# Fitting an antibody to a semialdehyde dehydrogenase domain

The surface this antibody Fv covers combines helices, strands and loops, with charged side chains set among hydrophobic ones. It belongs to the target, a semialdehyde dehydrogenase NAD-binding domain-containing protein from Bacillota. Nothing here is measured: structures and outcomes alike are computed predictions.

Target sequence: MSKTLNIAVVGATGRVGSTFIEVLQERKFPINNIYFFASAKSAGKKIEFAGKEYEVEELTENSFDRDLDLALFFSRRFHK

Starting antibody: VH: EVQLQESGAELMKPGASVKISCKATGYTSAVNIFEWIKQRPGHSLEWIGEIDLDEGDTYYNEKVKGKVTFTADASSNTAYMQLSSLTSEDSAVYYCARLGINGRYWGQGTTLTVSS VL: DIELTQSPATLSVTPGDSVSLSCRASQSVIFFLHWYQQKSHESPRLLIKYASTLVSGIPSRFSGSGSGTDFTLSINSVETEDFGVYFCQQSLGDPITFGGGTKLDIK

Predicted complex (target, then binder):
Amino acid sequence: MSKTLNIAVVGATGRVGSTFIEVLQERKFPINNIYFFASAKSAGKKIEFAGKEYEVEELTENSFDRDLDLALFFSRRFHK
Amino acid sequence: EVQLQESGAELMKPGASVKISCKATGYTSAVNIFEWIKQRPGHSLEWIGEIDLDEGDTYYNEKVKGKVTFTADASSNTAYMQLSSLTSEDSAVYYCARLGINGRYWGQGTTLTVSS
Amino acid sequence: DIELTQSPATLSVTPGDSVSLSCRASQSVIFFLHWYQQKSHESPRLLIKYASTLVSGIPSRFSGSGSGTDFTLSINSVETEDFGVYFCQQSLGDPITFGGGTKLDIK
Repeated sequence: MSKTLNIAVVGATGRVGSTFIEVLQERKFPINNIYFFASAKSAGKKIEFAGKEYEVEELTENSFDRDLDLALFFSRRFHK
Repeated sequence: EVQLQESGAELMKPGASVKISCKATGYTSAVNIFEWIKQRPGHSLEWIGEIDLDEGDTYYNEKVKGKVTFTADASSNTAYMQLSSLTSEDSAVYYCARLGINGRYWGQGTTLTVSS
Repeated sequence: DIELTQSPATLSVTPGDSVSLSCRASQSVIFFLHWYQQKSHESPRLLIKYASTLVSGIPSRFSGSGSGTDFTLSINSVETEDFGVYFCQQSLGDPITFGGGTKLDIK
């Protein structure tokens, strides 16, 4: 029986982060809650995930003050 | 629906420079990355690079370094590609594409002809 | 660069036939392999993403399979609108690269 996870994705609006988000969706990763973080420039924008719309939050020192099992940090590209 | 409109066909002489535009209209996601792809007649597609209109970051295929410059106007949701020092090898159709979470949306293509 | 080799270069079929198109990568791309259709004087159209996921709006007669280095696009019962050129594209390596294409012709 699969455990569902609370996941944070940092860099959610870049190429690497957005690819990971799509792969999570395609592979039906067992997610309870998902949160999307980016820079102030991208915050407030919307991401559709698994039929639901999520607002991208600005990453701050308080971003992980929530029940998280995993936080993934992505650079802008795979090869920096 | 997002739509990508590229600027019109260009006939240029060797040594000149040209700037191709790509304007996005319609609904867009938080991922605001525009890509440029080259296709010479009878050849496959070649990725040139990308620009993130929100962050301003650019990334180029190493094979086109020094040939290509990306710029953008985020307020008009328009990406630009400038090609310099044109040669016959630059004659191609140039596509812009918008990277999205659910795939890639393509412009109609801009035909560039460089005639000596 | 990751090289994608498509075969055959040209495939001639009658509407109603079923076909398979091959794409082989020079190194593993895991499942980061996508299939496009391009008709004459048109931009490419995405058919299959991540090896096997059919894009919304694409007819179910299209399917993709494979992983690692060997990938297949299948078309069950080809229709006249399916004639054109098919490209594979990988998104794991930098830069992203496209295969040379397979032309699907009538007859």

H: and L: mark the antibody's heavy and light chains, each numbered sequentially; unprefixed residues are the target's. Each candidate modifies the baseline, the best design so far.

## Candidate 1

Problem: In what direction, if any, would H:S29E and H:N102Y move predicted binding?

Solution: Neither way, so the baseline stands. In CDR-H3, H:Tyr102 reaches where asparagine does not, packing against Glu22 and Gln25 and hydrogen-bonding to Gln25 and the Glu48 backbone. H:Glu29 gives up serine's faint contact with Lys46. The added contacts bring no net gain.

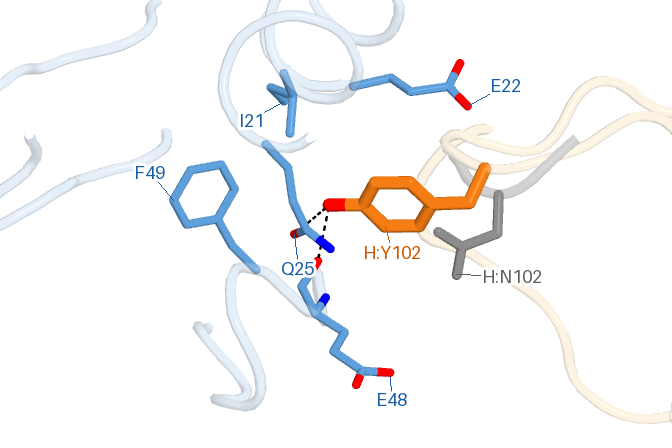
H:N102Y near Glu22, Gln25 and Glu48, with the old side chain gray, the new one orange and target residues blue. In every panel, a dashed line is a polar contact in that particular model; a bond that most other predictions lack is treated as absent in the text.

## Candidate 2

Problem: Are H:N102Y and L:Y50I a predicted upgrade?

Solution: Yes, and this becomes the baseline. In CDR-L2, L:Ile50 loses tyrosine's hydrogen bond to Glu22 but keeps packing on Glu22 and Val23, adding Glu26 and a backbone-mediated hydrogen bond to Arg27. A smaller aliphatic group may fit this helix better. However, the pose shifts and H:Tyr102 now only grazes Ser18, so the credit is uncertain.

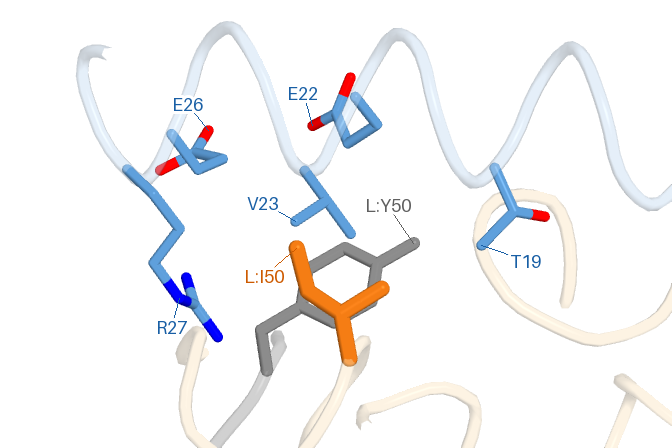
L:Y50I beside Glu22, Val23, Glu26 and Arg27.

## Candidate 3

Problem: What happens to predicted binding with H:D52E and L:D94G?

Solution: It probably deteriorates. In CDR-L3, L:Asp94 forms salt bridges with Arg15 and Arg76, whereas glycine merely brushes Phe78. Neither acid at H:52 holds a steady contact, so the lost charge pairing is the likelier cause.

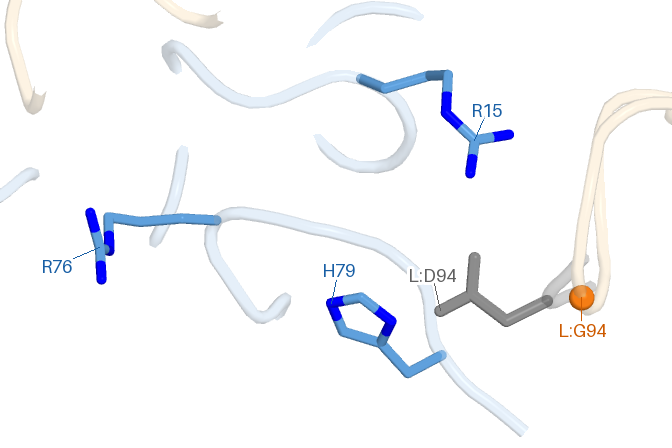
L:D94G near Arg15 and Arg76.

## Candidate 4

Problem: Could you say whether H:D52T and H:Y59W are favourable?

Solution: No, they are predicted to be unfavourable. In CDR-H2, tryptophan rests against Arg76 as tyrosine does, and H:52 still lacks a steady partner. H:Glu55 loses its hydrogen bond to Ser39 but gains other contacts, leaving no clear explanation.

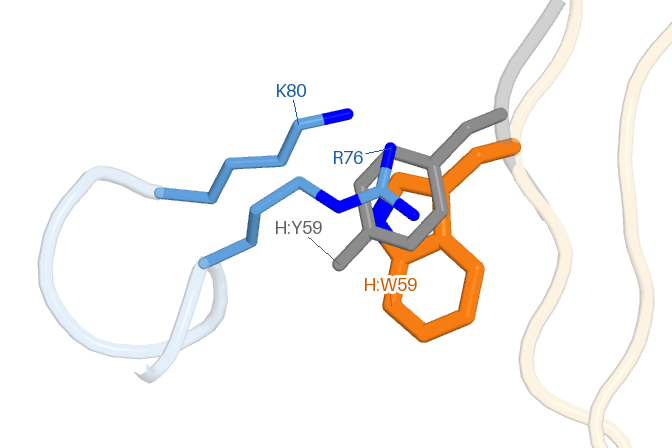
H:Y59W beside Arg76 and Lys80.

## Candidate 5

Problem: Which way would H:E35A and H:I101T move predicted binding?

Solution: Sharply downward, with no reliable pose to inspect. In the baseline, H:Glu35 lies at the fringe of Arg15, and H:Ile101 packs against Thr19 and Glu22. Removing a charge near arginine or shrinking a hydrophobic contact could each be responsible.

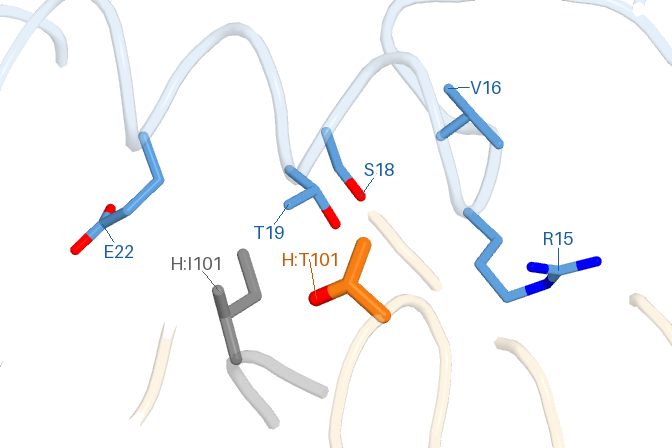
H:I101T, laid onto the baseline's pose, near Ser18, Thr19 and Glu22.

## Candidate 6

Problem: Are H:A30G and L:D94P a predicted upgrade?

Solution: No, they are a large downgrade, and the antibody cannot be placed confidently. Glycine removes the CDR-H1 methyl group lying against Lys45 and Ile47. Proline removes the acid that pairs with Arg15 and Arg76, and restricts the backbone. Either could unsettle the interface.

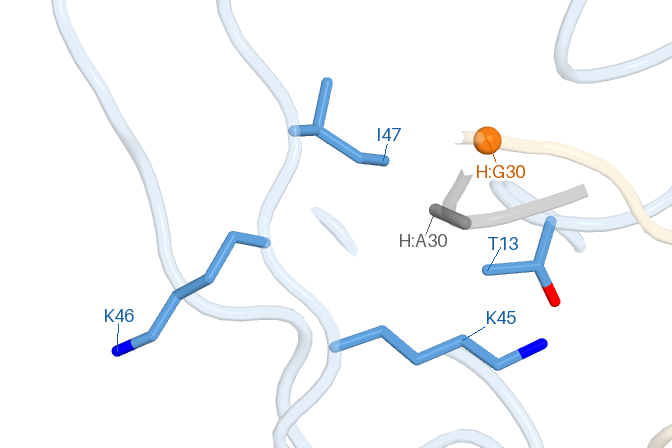
H:A30G near Lys45, Lys46 and Ile47.

## Candidate 7

Problem: What happens to predicted binding with L:L92S and L:G93F?

Solution: It probably deteriorates. The original CDR-L3 residues lightly touch Arg15, with L:Leu92 also near Val16; both replacements pack against Phe78 instead. Salt bridges form elsewhere, but L:Phe32 leaves Val16 and L:Ile50 loses its bond to Arg27. The rearrangement may cost more than it gains.

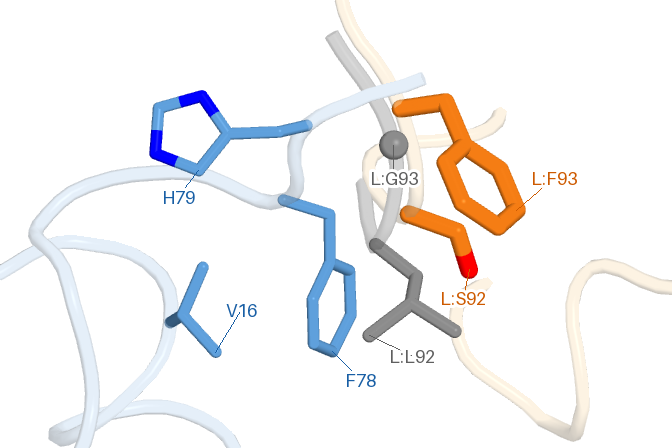
L:G93F and L:L92S near Val16, Phe78 and His79.

## Candidate 8

Problem: Would L:I50V and L:D94E be favourable for predicted binding?

Solution: They are neutral, and the baseline stands. L:Val50 keeps the Val23 and Arg27 contacts, though it no longer packs on Glu22 or Glu26. L:Glu94 preserves both arginine salt bridges. Retaining each position's chemistry appears to be enough.

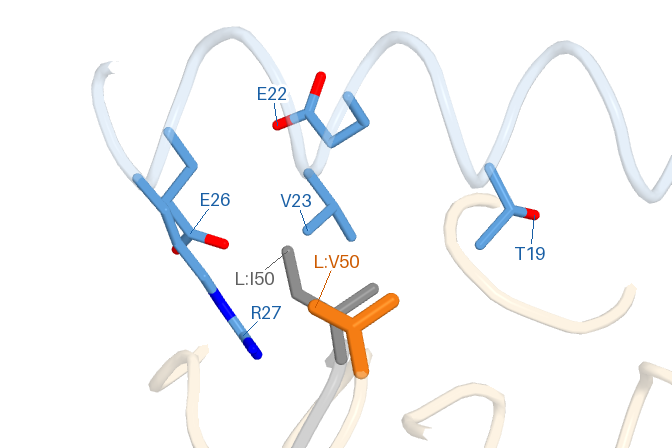
L:I50V beside Glu22, Val23, Glu26 and Arg27.

## Candidate 9

Problem: In what direction would H:I33H and L:I50D move predicted binding?

Solution: Downward. L:Asp50 still meets Val23 and Arg27 but puts negative charge near Glu22 and Glu26. H:His33 only skims Thr13 and Gly14, where isoleucine packs against Gly14 and Arg15. Repulsion and looser packing are both plausible causes.

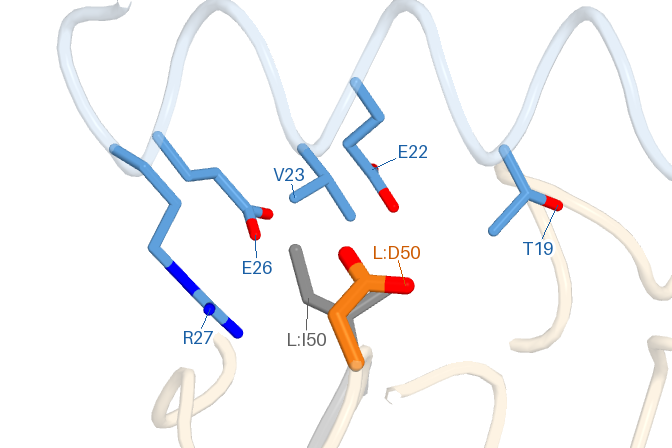
L:I50D beside Glu22, Val23 and Glu26.

## Candidate 10

Problem: Are L:F31E and L:P95Q a predicted upgrade?

Solution: Yes, and both enter the baseline. In CDR-L1, L:Glu31 turns phenylalanine's marginal contact with Arg27 into a salt bridge, while neighbouring L:Phe32 gains Phe20. Charge pairing is a plausible reason, although L:Gln95, which like proline has no steady target contact, could help by reshaping its loop.

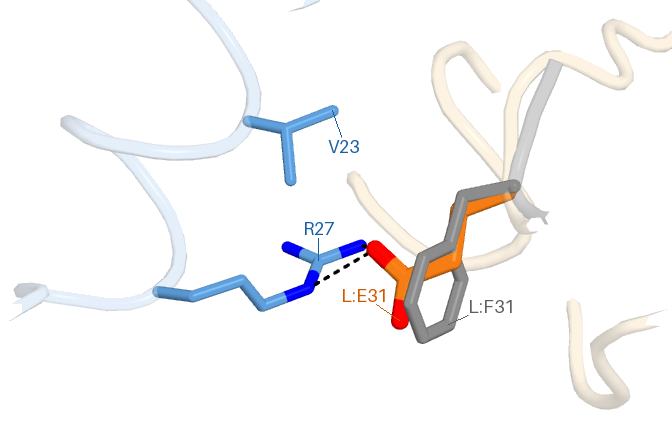
L:F31E near Val23 and Arg27.

## Candidate 11

Problem: What happens to predicted binding with H:L99F and L:L92S?

Solution: It probably stays level, so neither is kept. H:99 has no steady target contact as leucine or phenylalanine. L:Ser92 retains only the light touch on Val16, losing that on Arg15. Little changes directly at the interface.

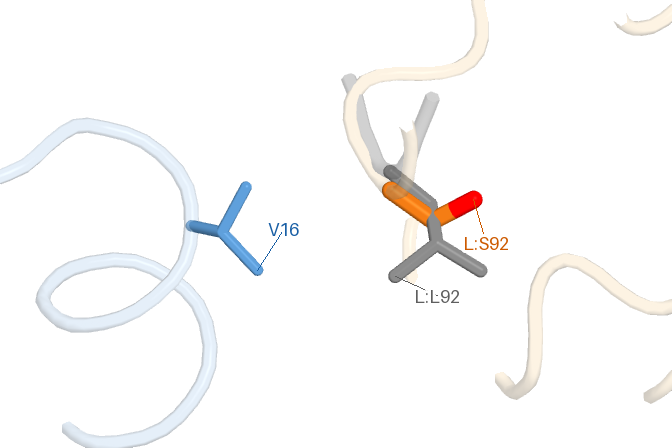
L:L92S near Val16.

## Candidate 12

Problem: Could you say whether L:V55E and L:L92S are favourable?

Solution: No, they are predicted to be strongly unfavourable. Neither residue at L:55 steadily contacts the target, and L:Ser92 grazes Phe78 instead of Arg15 and Val16. L:Phe32 loses Val16 and Phe20. Because L:L92S is tolerated in candidate 11, suspicion falls on L:Glu55, perhaps acting indirectly.

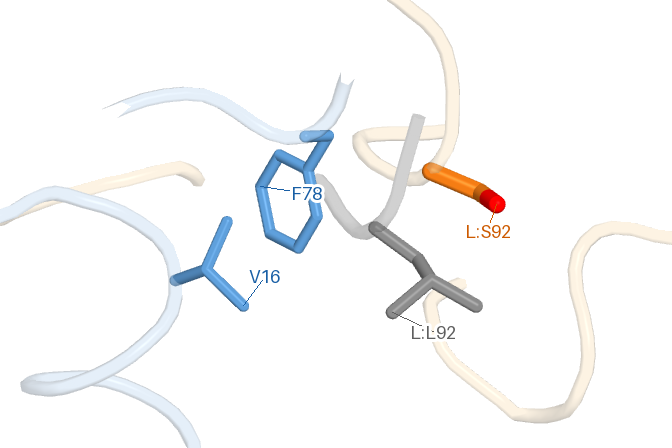
L:L92S near Val16 and Phe78.

## Candidate 13

Problem: Which way would H:E55D and H:I101P move predicted binding?

Solution: Downward. H:Glu55 hydrogen-bonds with Ser39, Lys41 and Ser42 in a target loop; the shorter aspartate only packs against Lys41, suggesting that reach matters. H:Pro101 also loses isoleucine's contact with Ser18, so the costs cannot be separated.

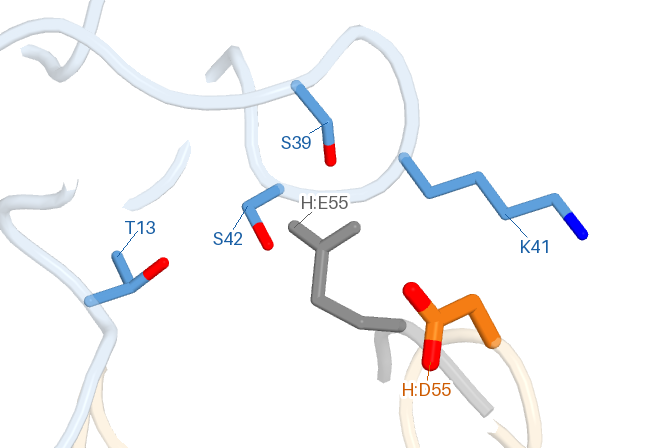
H:E55D near Ser39, Lys41 and Ser42.

## Candidate 14

Problem: Are H:D54S and H:Y59R a predicted upgrade?

Solution: No, they are a sideways move, and the baseline stands. H:Ser54 trades a salt bridge with Lys45 for a backbone-mediated hydrogen bond to Ser42. H:Arg59 gives up packing on Arg76 and brings like charge near Arg15. New contacts with Thr13, Ser18 and Lys46 may compensate.

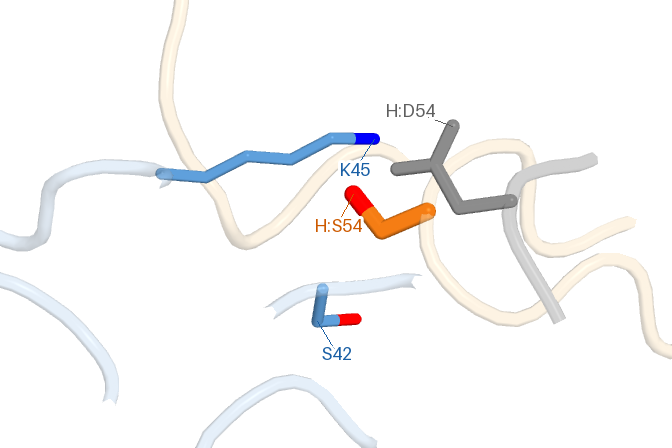
H:D54S near Ser42 and Lys45.

## Candidate 15

Problem: What happens to predicted binding with H:L99F and H:G103S?

Solution: It probably improves, and both enter the baseline. Neither CDR-H3 position steadily contacts the target before or after. Nearby H:Ile101 gains packing on Glu22, hinting at a change in loop shape, but the contacts do not establish a cause.

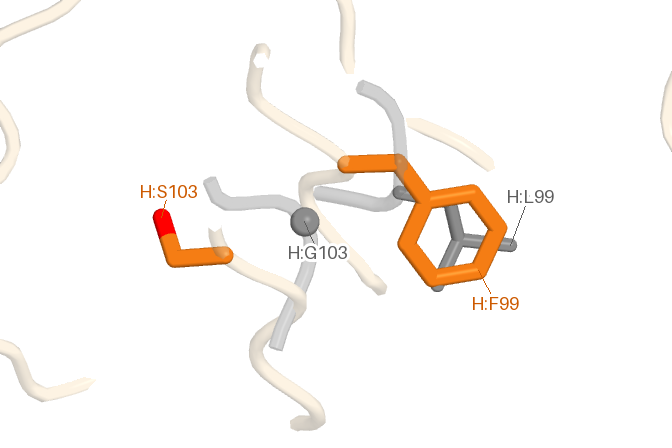
H:L99F and H:G103S, with no target residue close enough to be drawn.

## The resulting design

Candidate 15 is the overall best, carrying H:L99F, H:N102Y, H:G103S, L:F31E, L:Y50I and L:P95Q. It is predicted to bind far better than the starting antibody, with a confidently modelled interface.

Final antibody: VH: EVQLQESGAELMKPGASVKISCKATGYTSAVNIFEWIKQRPGHSLEWIGEIDLDEGDTYYNEKVKGKVTFTADASSNTAYMQLSSLTSEDSAVYYCARFGIYSRYWGQGTTLTVSS VL: DIELTQSPATLSVTPGDSVSLSCRASQSVIEFLHWYQQKSHESPRLLIKIASTLVSGIPSRFSGSGSGTDFTLSINSVETEDFGVYFCQQSLGDQITFGGGTKLDIK

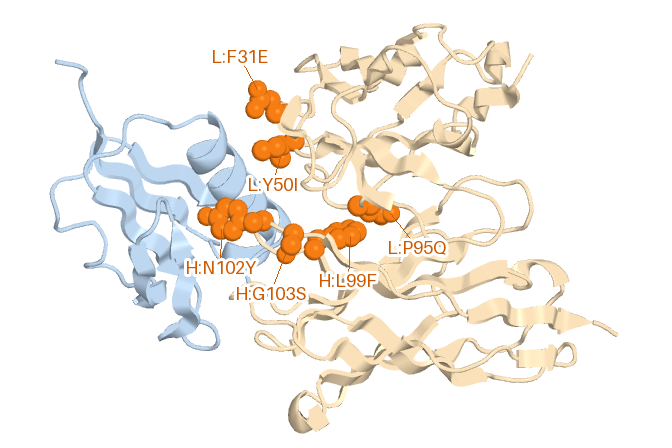
The final complex, with the target pale blue, the binder pale orange and side chains that differ from the start as orange spheres.

## What this target wants

Substitutions come in pairs here, so single-position preferences are inferences. The predictions favor acids facing the target's arginines: H:Glu50 and either aspartate or glutamate at L:94 for Arg15 and Arg76, and L:Glu31 for Arg27. The Ser39 to Ser42 loop appears to suit the reach of H:Glu55.

Along the helix from Arg15 to Arg27, they favor isoleucine or valine at L:50 and hydrophobic packing from H:Ile33, H:Ile101 and L:Phe32. In the final model, H:Tyr102 hydrogen-bonds to Gln25 and the Glu48 backbone, while H:Arg104 and L:Lys49 pair with Glu22.

The predictions argue against removing the acid at L:94, placing one at L:50 or L:55, shortening H:Glu55, and replacing H:Ile101 with threonine or proline. Positions without steady target contacts also deserve care, since changes there accompany both gains and losses in predicted binding.